# Mutations in a minibinder directed at a fungal thioredoxin domain

The surface covered by the binder combined β-strands bearing aromatic and aliphatic side chains with neighboring loops and helices bearing charged ones. It belonged to a thioredoxin domain-containing protein from Mortierellaceae.

Target sequence: MVRDIKSLTEFQTLIASGRKIVVHFQKSLAEPCLRFVPKFEAFSQDHEGIEFVAVDIELLPEVARGAGIEAIPTVMAYDGKRVVHWHVGGGVDDLQYLIERFD

Starting 78-residue minibinder: RQKFSDEDKGAFKRALQHFLKDPDSFEKIVKKEVNIKDLERLEKLVKRLKEIVAKLKASGDSSKLNRALNDAVIDYIN

The predicted pose of the binder on its target:
């Protein structure tokens, strides 16, 4: 299941939690993101030890800026406060590669 | 070695996105936006990124190239 992030505070709290986090930075109506969303959701259900979340960069521009997001879709992986990997684009193969960078 | 904030890490990510079009811009962006304490270490990263491009760009496999570049930067900032 993919959690929609609602605020900067929610995002910062989650990243600081010490959990393994995968973030889909998106625009909800952008065609590449619309095609990727169901793939991201399906992927999340196969990896229950990882928290999968979505950030709409138009609703939360301050989160996108802090993460250095210039293109969508972009996926970033955090392990605690550490950035473990990132990928620009919505490829499932790149998503698999990204989660393999955890530990 | 230097620890980087989340904002610093974002700057590295942003700089890397411009690397393939203009390799000189990476170091410039990073120096402008991040207080780099070890310039020699940064220069080694830039050399490594150029070597990755030289090795992999001709392959035509952009995913493999981008993964290698991302990994090199992540190794540096962690």
């Amino acid at each position: 299941m993919v959690r929609d992030i609602k605020s900067l505070t929610e995002f910062q709290t989650l990243i600081a939690s010490g959990r393994k986090i995968v973030v889909h930075f998106q625009k909800s109506l952008a065609e590449p993101c619309l095609r990727f969303v169901p793939k991201f959701e399906a992927f999340s259900q196969d990896h229950e030890g990882i928290e999968f979340v979505a950030v709409d960069i138009e609703l939360l521009p301050e989160v996108a800026r802090g993460a250095g997001i210039e293109a969508i879709p972009t996926v970033m992986a955090y392990d605690g406060k550490r950035v473990v990997h990132w990928h620009v684009g919505g490829g499932v193969d790149d998503l698999q590669y990204l989660i393999e960078r955890f530990d | 070695r230097q620890k980087f904030s989340d904002e610093d890490k974002g700057a590295f990510k942003r700089a890397l996105q411009h690397f393939l079009k203009d390799p000189d811009s990476f170091e410039k962006i990073v120096k402008k936006e991040v207080n780099i304490k070890d310039l020699e270490r940064l220069e080694k990263l830039v050399k490594r990124l150029k070597e990755i491009v030289a090795k992999l760009k001709a392959s035509g496999d952009s995913s493999k190239l981008n993964r290698a570049l991302n990994d090199a930067v992540i190794d540096y900032i962690n």

All structures and effects on binding were computed, and none was tested experimentally. Each design carried one mutation and was compared with the incumbent, the best design up to that point. The starting binder had no reliably predicted position on the target.

## 1. Binder position 71

The design with leucine in place of Asp71 was predicted to bind worse than the incumbent. The mutation exchanged a negative charge in helix 4 for a hydrophobic group. Neither binder could be placed reliably, so no contact explained the decline.

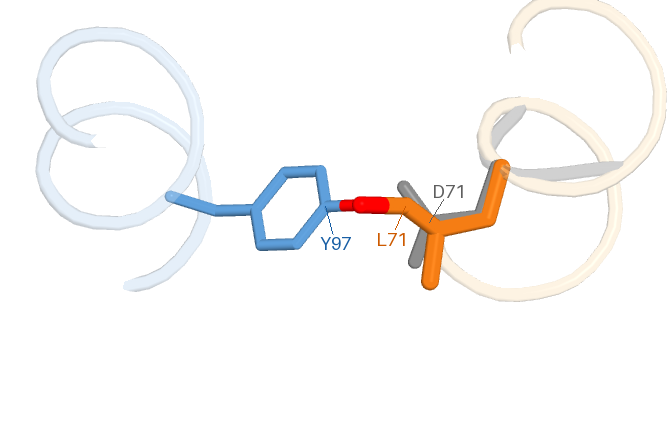
Leucine (orange) in place of Asp71 (gray) near target Tyr97 (blue), with the old binder laid onto the new pose. In every panel, a dashed line is a polar contact in that particular model; the text follows the consensus of the predictions, so the two can differ.

## 2. Binder position 14

Our model estimated that tyrosine in place of Arg14 diminished binding. An aromatic ring replaced a flexible, positively charged side chain in helix 1, and the binding mode remained unresolved.

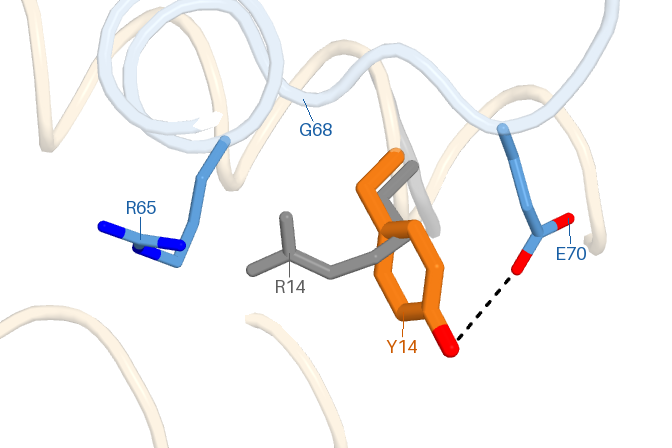
Tyrosine in place of Arg14, with target Arg65, Gly68 and Glu70.

## 3. Binder position 14

In simulations, the design with tryptophan in place of Arg14 was predicted to bind less favorably than the incumbent. The larger ring offered more nonpolar surface but, like tyrosine, gave up the charge without yielding a dependable pose.

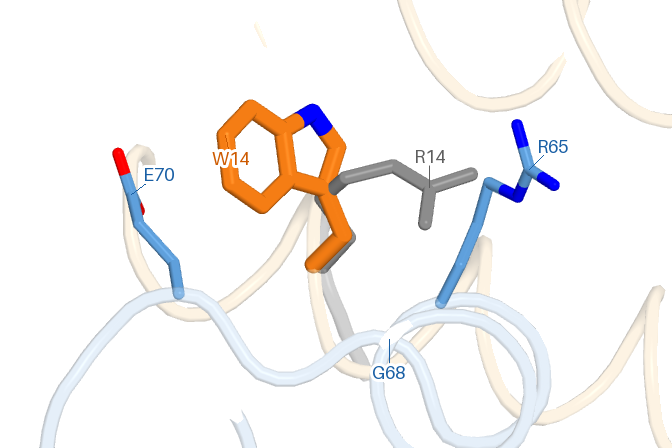
Tryptophan in place of Arg14, with target Arg65, Gly68 and Glu70.

## 4. Binder position 67

Asparagine in place of Arg67 was predicted to leave binding about unchanged, and the incumbent stayed. This helix 4 side chain became shorter and neutral, but with both poses uncertain, the tie said little about its role.

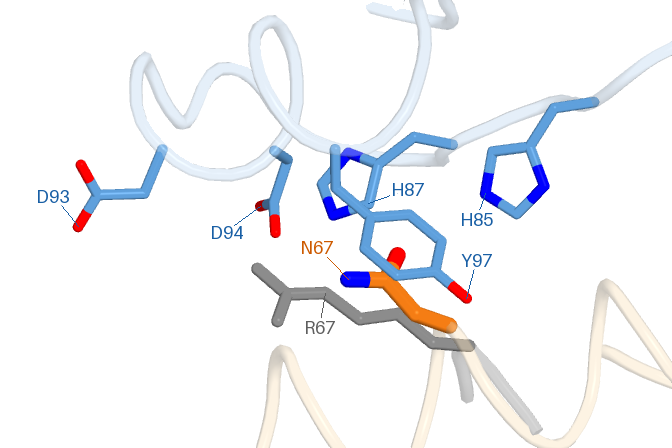
Asparagine in place of Arg67, with target His85, His87, Asp93, Asp94 and Tyr97.

## 5. Binder position 74

With glutamine in place of Ile74, predicted affinity fell below the incumbent's. A polar amide replaced a branched hydrocarbon in helix 4. Lost hydrophobic surface was a possible cause, although no contacts could be assigned.

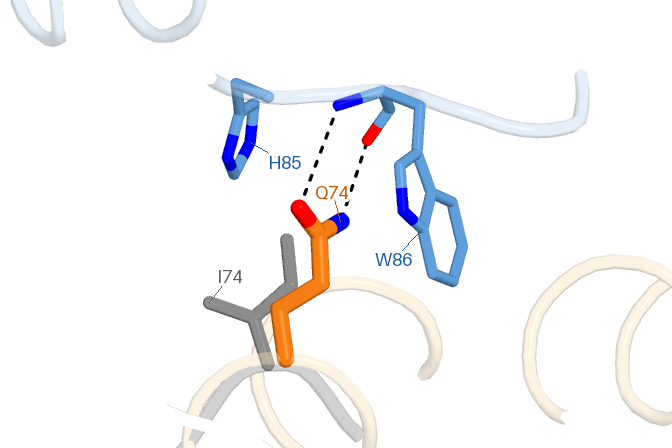
Glutamine in place of Ile74 near target His85 and Trp86, with the old binder laid onto the new pose.

## 6. Binder position 74

The design with leucine in place of Ile74 was judged worse in modeled binding, again without a settled pose. Leucine matches isoleucine in size and greasiness but branches farther from the backbone, which suggested that shape mattered here.

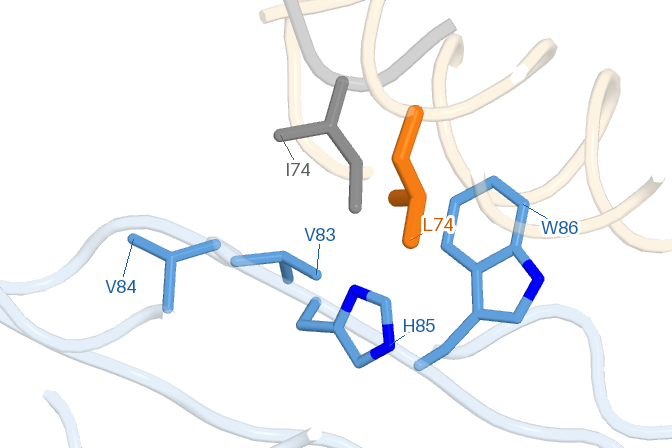
Leucine in place of Ile74, with target Val83, Val84, His85 and Trp86.

## 7. Binder position 70

The model estimated that methionine in place of Asn70 weakened binding. A short helix 4 amide, able to donate and accept hydrogen bonds, became a longer nonpolar chain. The complex remained too uncertain to show why this hurt.

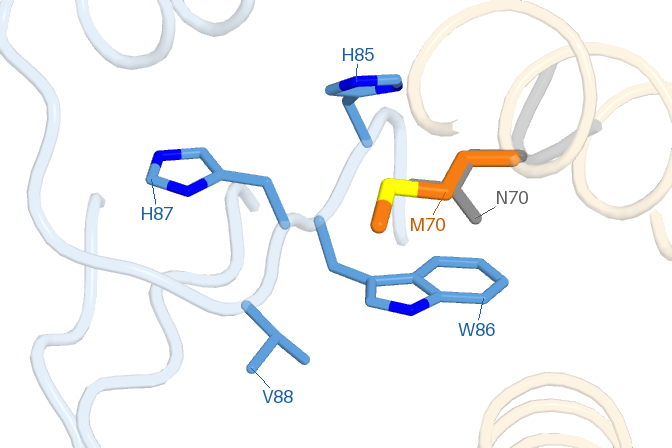
Methionine in place of Asn70, with target His85, Trp86, His87 and Val88.

## 8. Binder position 14

The design with glutamate in place of Arg14 was expected to bind less favorably than the incumbent. No reliable pose emerged from this charge reversal. All three replacements had removed a positive charge, hinting that it was useful.

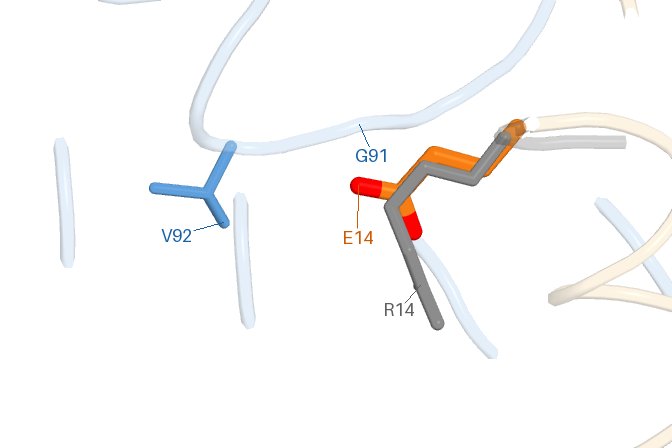
Glutamate in place of Arg14 near target Gly91 and Val92, with the old binder laid onto the new pose.

## 9. Binder position 17

Glycine in place of Gln17 was predicted to make a far better binder, and this design became the incumbent. The complex now had a credible pose, yet Gly17, in helix 1, made no persistent contact with the target. Glycine usually destabilizes helices, but it also takes up the least room. Removing the glutamine side chain may have let the helix approach the target closely enough for other residues to engage.

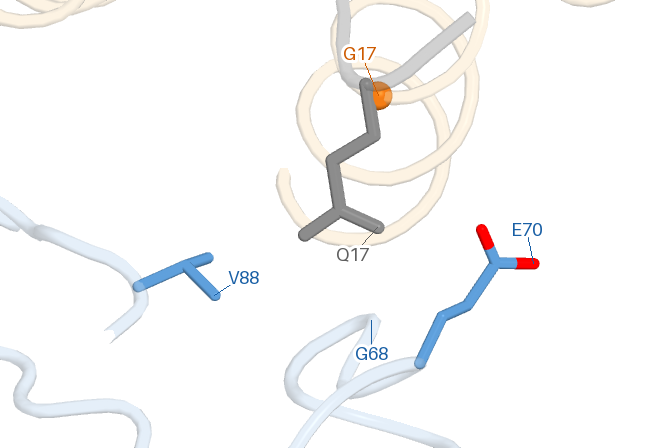
Glycine in place of Gln17, with target Gly68, Glu70 and Val88.

## 10. Binder position 70

With glutamine in place of Asn70, computed affinity dropped below that of the Gly17 incumbent. Asn70 had rested against target Trp86 and hydrogen-bonded to both its backbone and its side chain. Gln70 kept the packing and the backbone bond but traded the side-chain bond for one to target His85, which it also lay against. Binder Leu16 gained contact with target Trp86.

The added contacts did not account for the decline. Since methionine had also fared worse, the site possibly suited a short side chain.

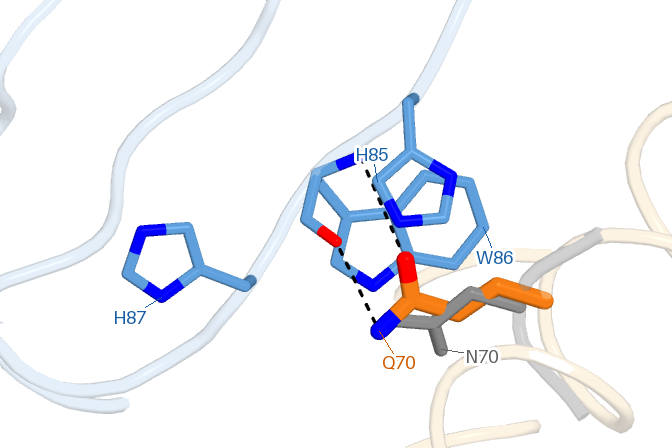
Glutamine in place of Asn70, with target His85, Trp86 and His87.

## 11. Binder position 74

The design with methionine in place of Ile74 was judged far worse in predicted binding. Ile74 had nestled against target Val84, His85 and Trp86, whereas the methionine design could no longer be placed reliably. A flexible, unbranched chain apparently could not reproduce that compact fit.

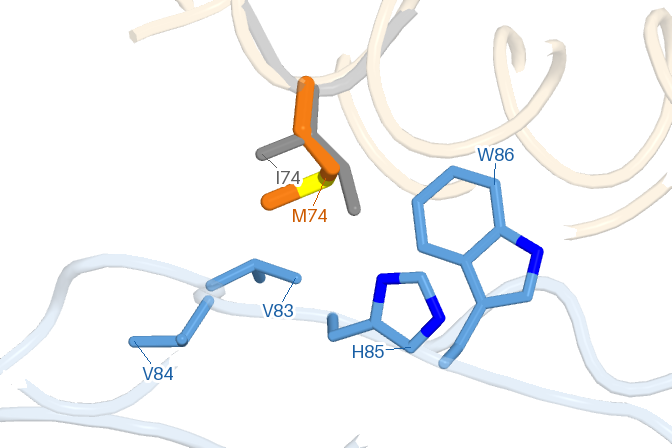
Methionine in place of Ile74, with target Val83, Val84, His85 and Trp86, the variant laid onto the earlier design's pose.

## 12. Binder position 74

Our model estimated that tyrosine in place of Ile74 greatly diminished binding. The packing against target Val84, His85 and Trp86 again gave way to an uncertain pose. Polar, isomeric, flexible and aromatic replacements had all fared worse, suggesting a need for isoleucine's particular shape.

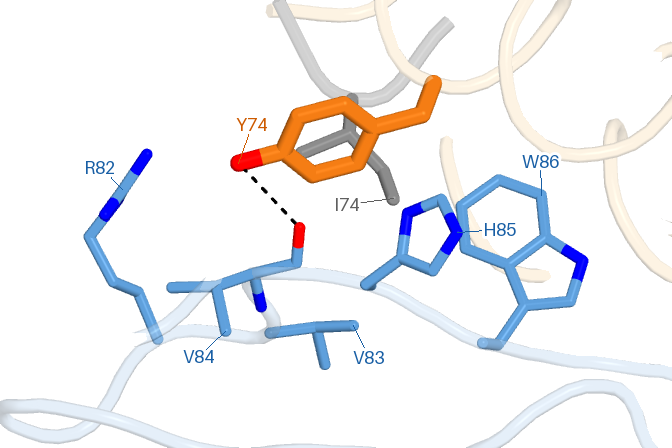
Tyrosine in place of Ile74, with target Arg82, Val83, Val84, His85 and Trp86.

## 13. Binder position 66

In simulations, the design with glutamine in place of Asn66 was predicted to bind more favorably, and it became the incumbent. Asn66, in helix 4, had made no lasting target contact. Gln66 lay against target His87 and Val88, hydrogen-bonding to His87 and to the Val88 backbone. Binder Ser63 also gained a hydrogen bond to target Asp94. The extra methylene probably brought the amide within reach of the strand.

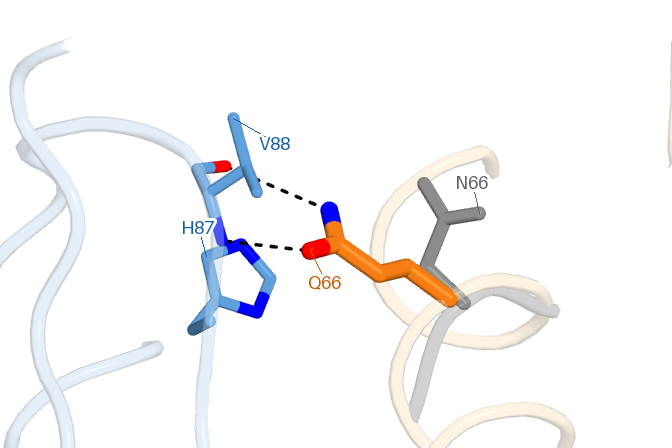
Glutamine in place of Asn66, with target His87 and Val88.

## 14. Binder position 6

Glutamine in place of Asp6 was predicted to give a better binder and was carried forward with Gly17 and Gln66. Asp6, in helix 1, had only grazed target Gly66 and Lys81. Gln6 hydrogen-bonded to the backbone of target Lys81, as binder Lys9 now also did. The longer amide probably helped through reach and its ability to donate a hydrogen bond, which a charged aspartate lacks.

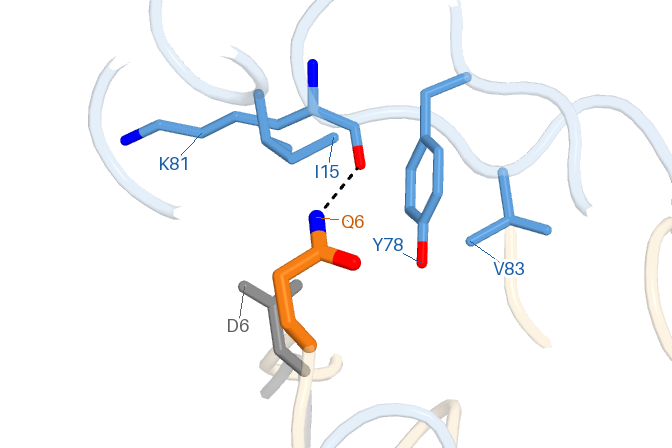
Glutamine in place of Asp6, with target Ile15, Tyr78, Lys81 and Val83.

## 15. Binder position 7

With glutamine in place of Glu7, predicted affinity stayed about level, and the incumbent was retained. Both side chains merely brushed target Gly66 from helix 1. Neutralizing this acid brought no new interaction, consistent with a position on the rim of the interface.

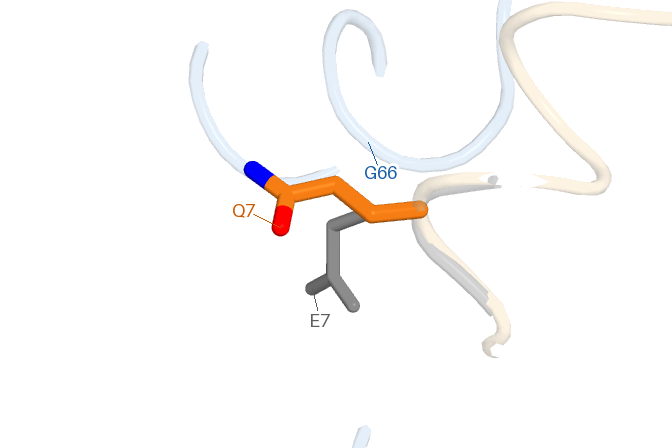
Glutamine in place of Glu7, with target Gly66.

## 16. Binder position 78

The design with glycine in place of Asn78 was judged far worse in modeled binding. Asn78, the binder's C-terminal loop residue, had lain against target Arg82 and hydrogen-bonded to the backbone of target Val83. Gly78 kept only a glancing contact with Arg82, and new packing between binder Leu16 and target Trp86 did not compensate. The asparagine probably anchored this end of the binder.

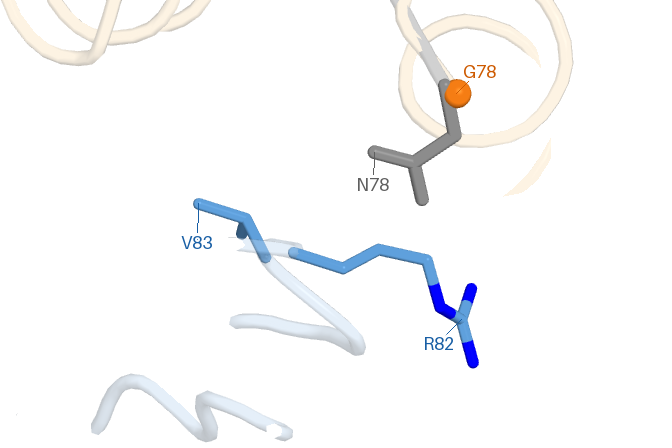
Glycine in place of Asn78, with target Arg82 and Val83.

## 17. Binder position 13

The model estimated that valine in place of Lys13 boosted binding, making this design the incumbent. Lys13, in helix 1, had hydrogen-bonded to the backbone of target Gly68 while lying against target Met76 and Trp86. Val13 lost that bond but packed against all three residues. Binder Arg14 gained a salt bridge to target Glu70, and binder Leu16 met target Trp86, while binder Asn70 lost its bond to the Trp86 side chain.

A compact hydrocarbon probably suited this nonpolar patch better than a long, charged chain. The salt bridge also offered a possible reason for the earlier preference for Arg14.

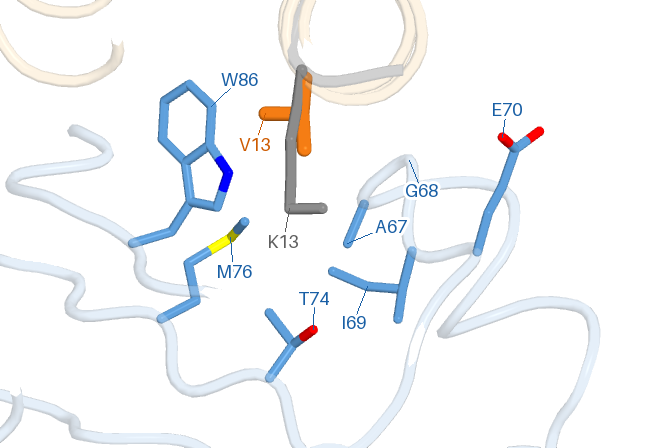
Valine in place of Lys13, with target Ala67, Gly68, Ile69, Glu70, Thr74, Met76 and Trp86.

## The resulting binder

The best design combined Gln6, Val13, Gly17 and Gln66. It had a confidently modeled interface and was predicted to bind far better than the starting binder.

Final sequence: RQKFSQEDKGAFVRALGHFLKDPDSFEKIVKKEVNIKDLERLEKLVKRLKEIVAKLKASGDSSKLQRALNDAVIDYIN

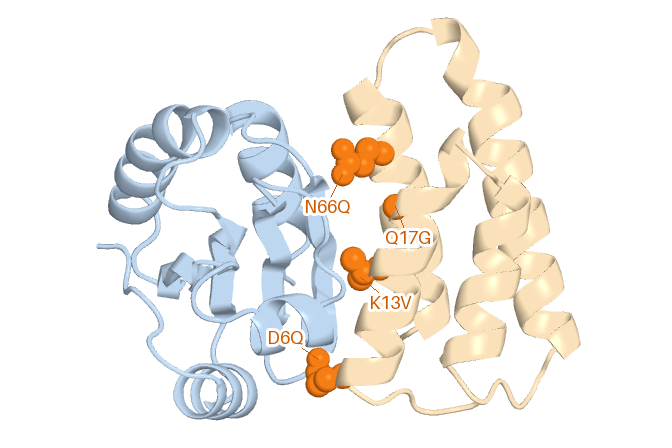
The final complex, with the target pale blue, the binder pale orange and side chains that differ from the start shown as orange spheres.

## What the predictions favored at this surface

The predictions favored close nonpolar packing around target Trp86, supplied by binder Val13, Leu16, Val73 and Ile74. Isoleucine at 74, which also lay along target Val83 to His85, outperformed every replacement tried. Binder position 17 did far better with glycine than with glutamine, probably for clearance.

They also favored amides of the right length to reach the target's backbone: glutamine at binder positions 6 and 66, facing target Lys81 and Val88, and asparagine at 70 and 78, facing target Trp86 and Val83. Around this core, binder Arg14 and His18 engaged target Glu70, binder Ser63 and Arg67 engaged target Asp94, and binder Asp71 hydrogen-bonded to target His85 and Tyr97. Support for Arg14 and Asp71 came partly from designs with uncertain poses, and the need for Arg67 was not established.

The predictions argued against reshaping binder Ile74, lengthening Asn70, removing the Asn78 side chain or keeping lysine at position 13 against the target's nonpolar patch.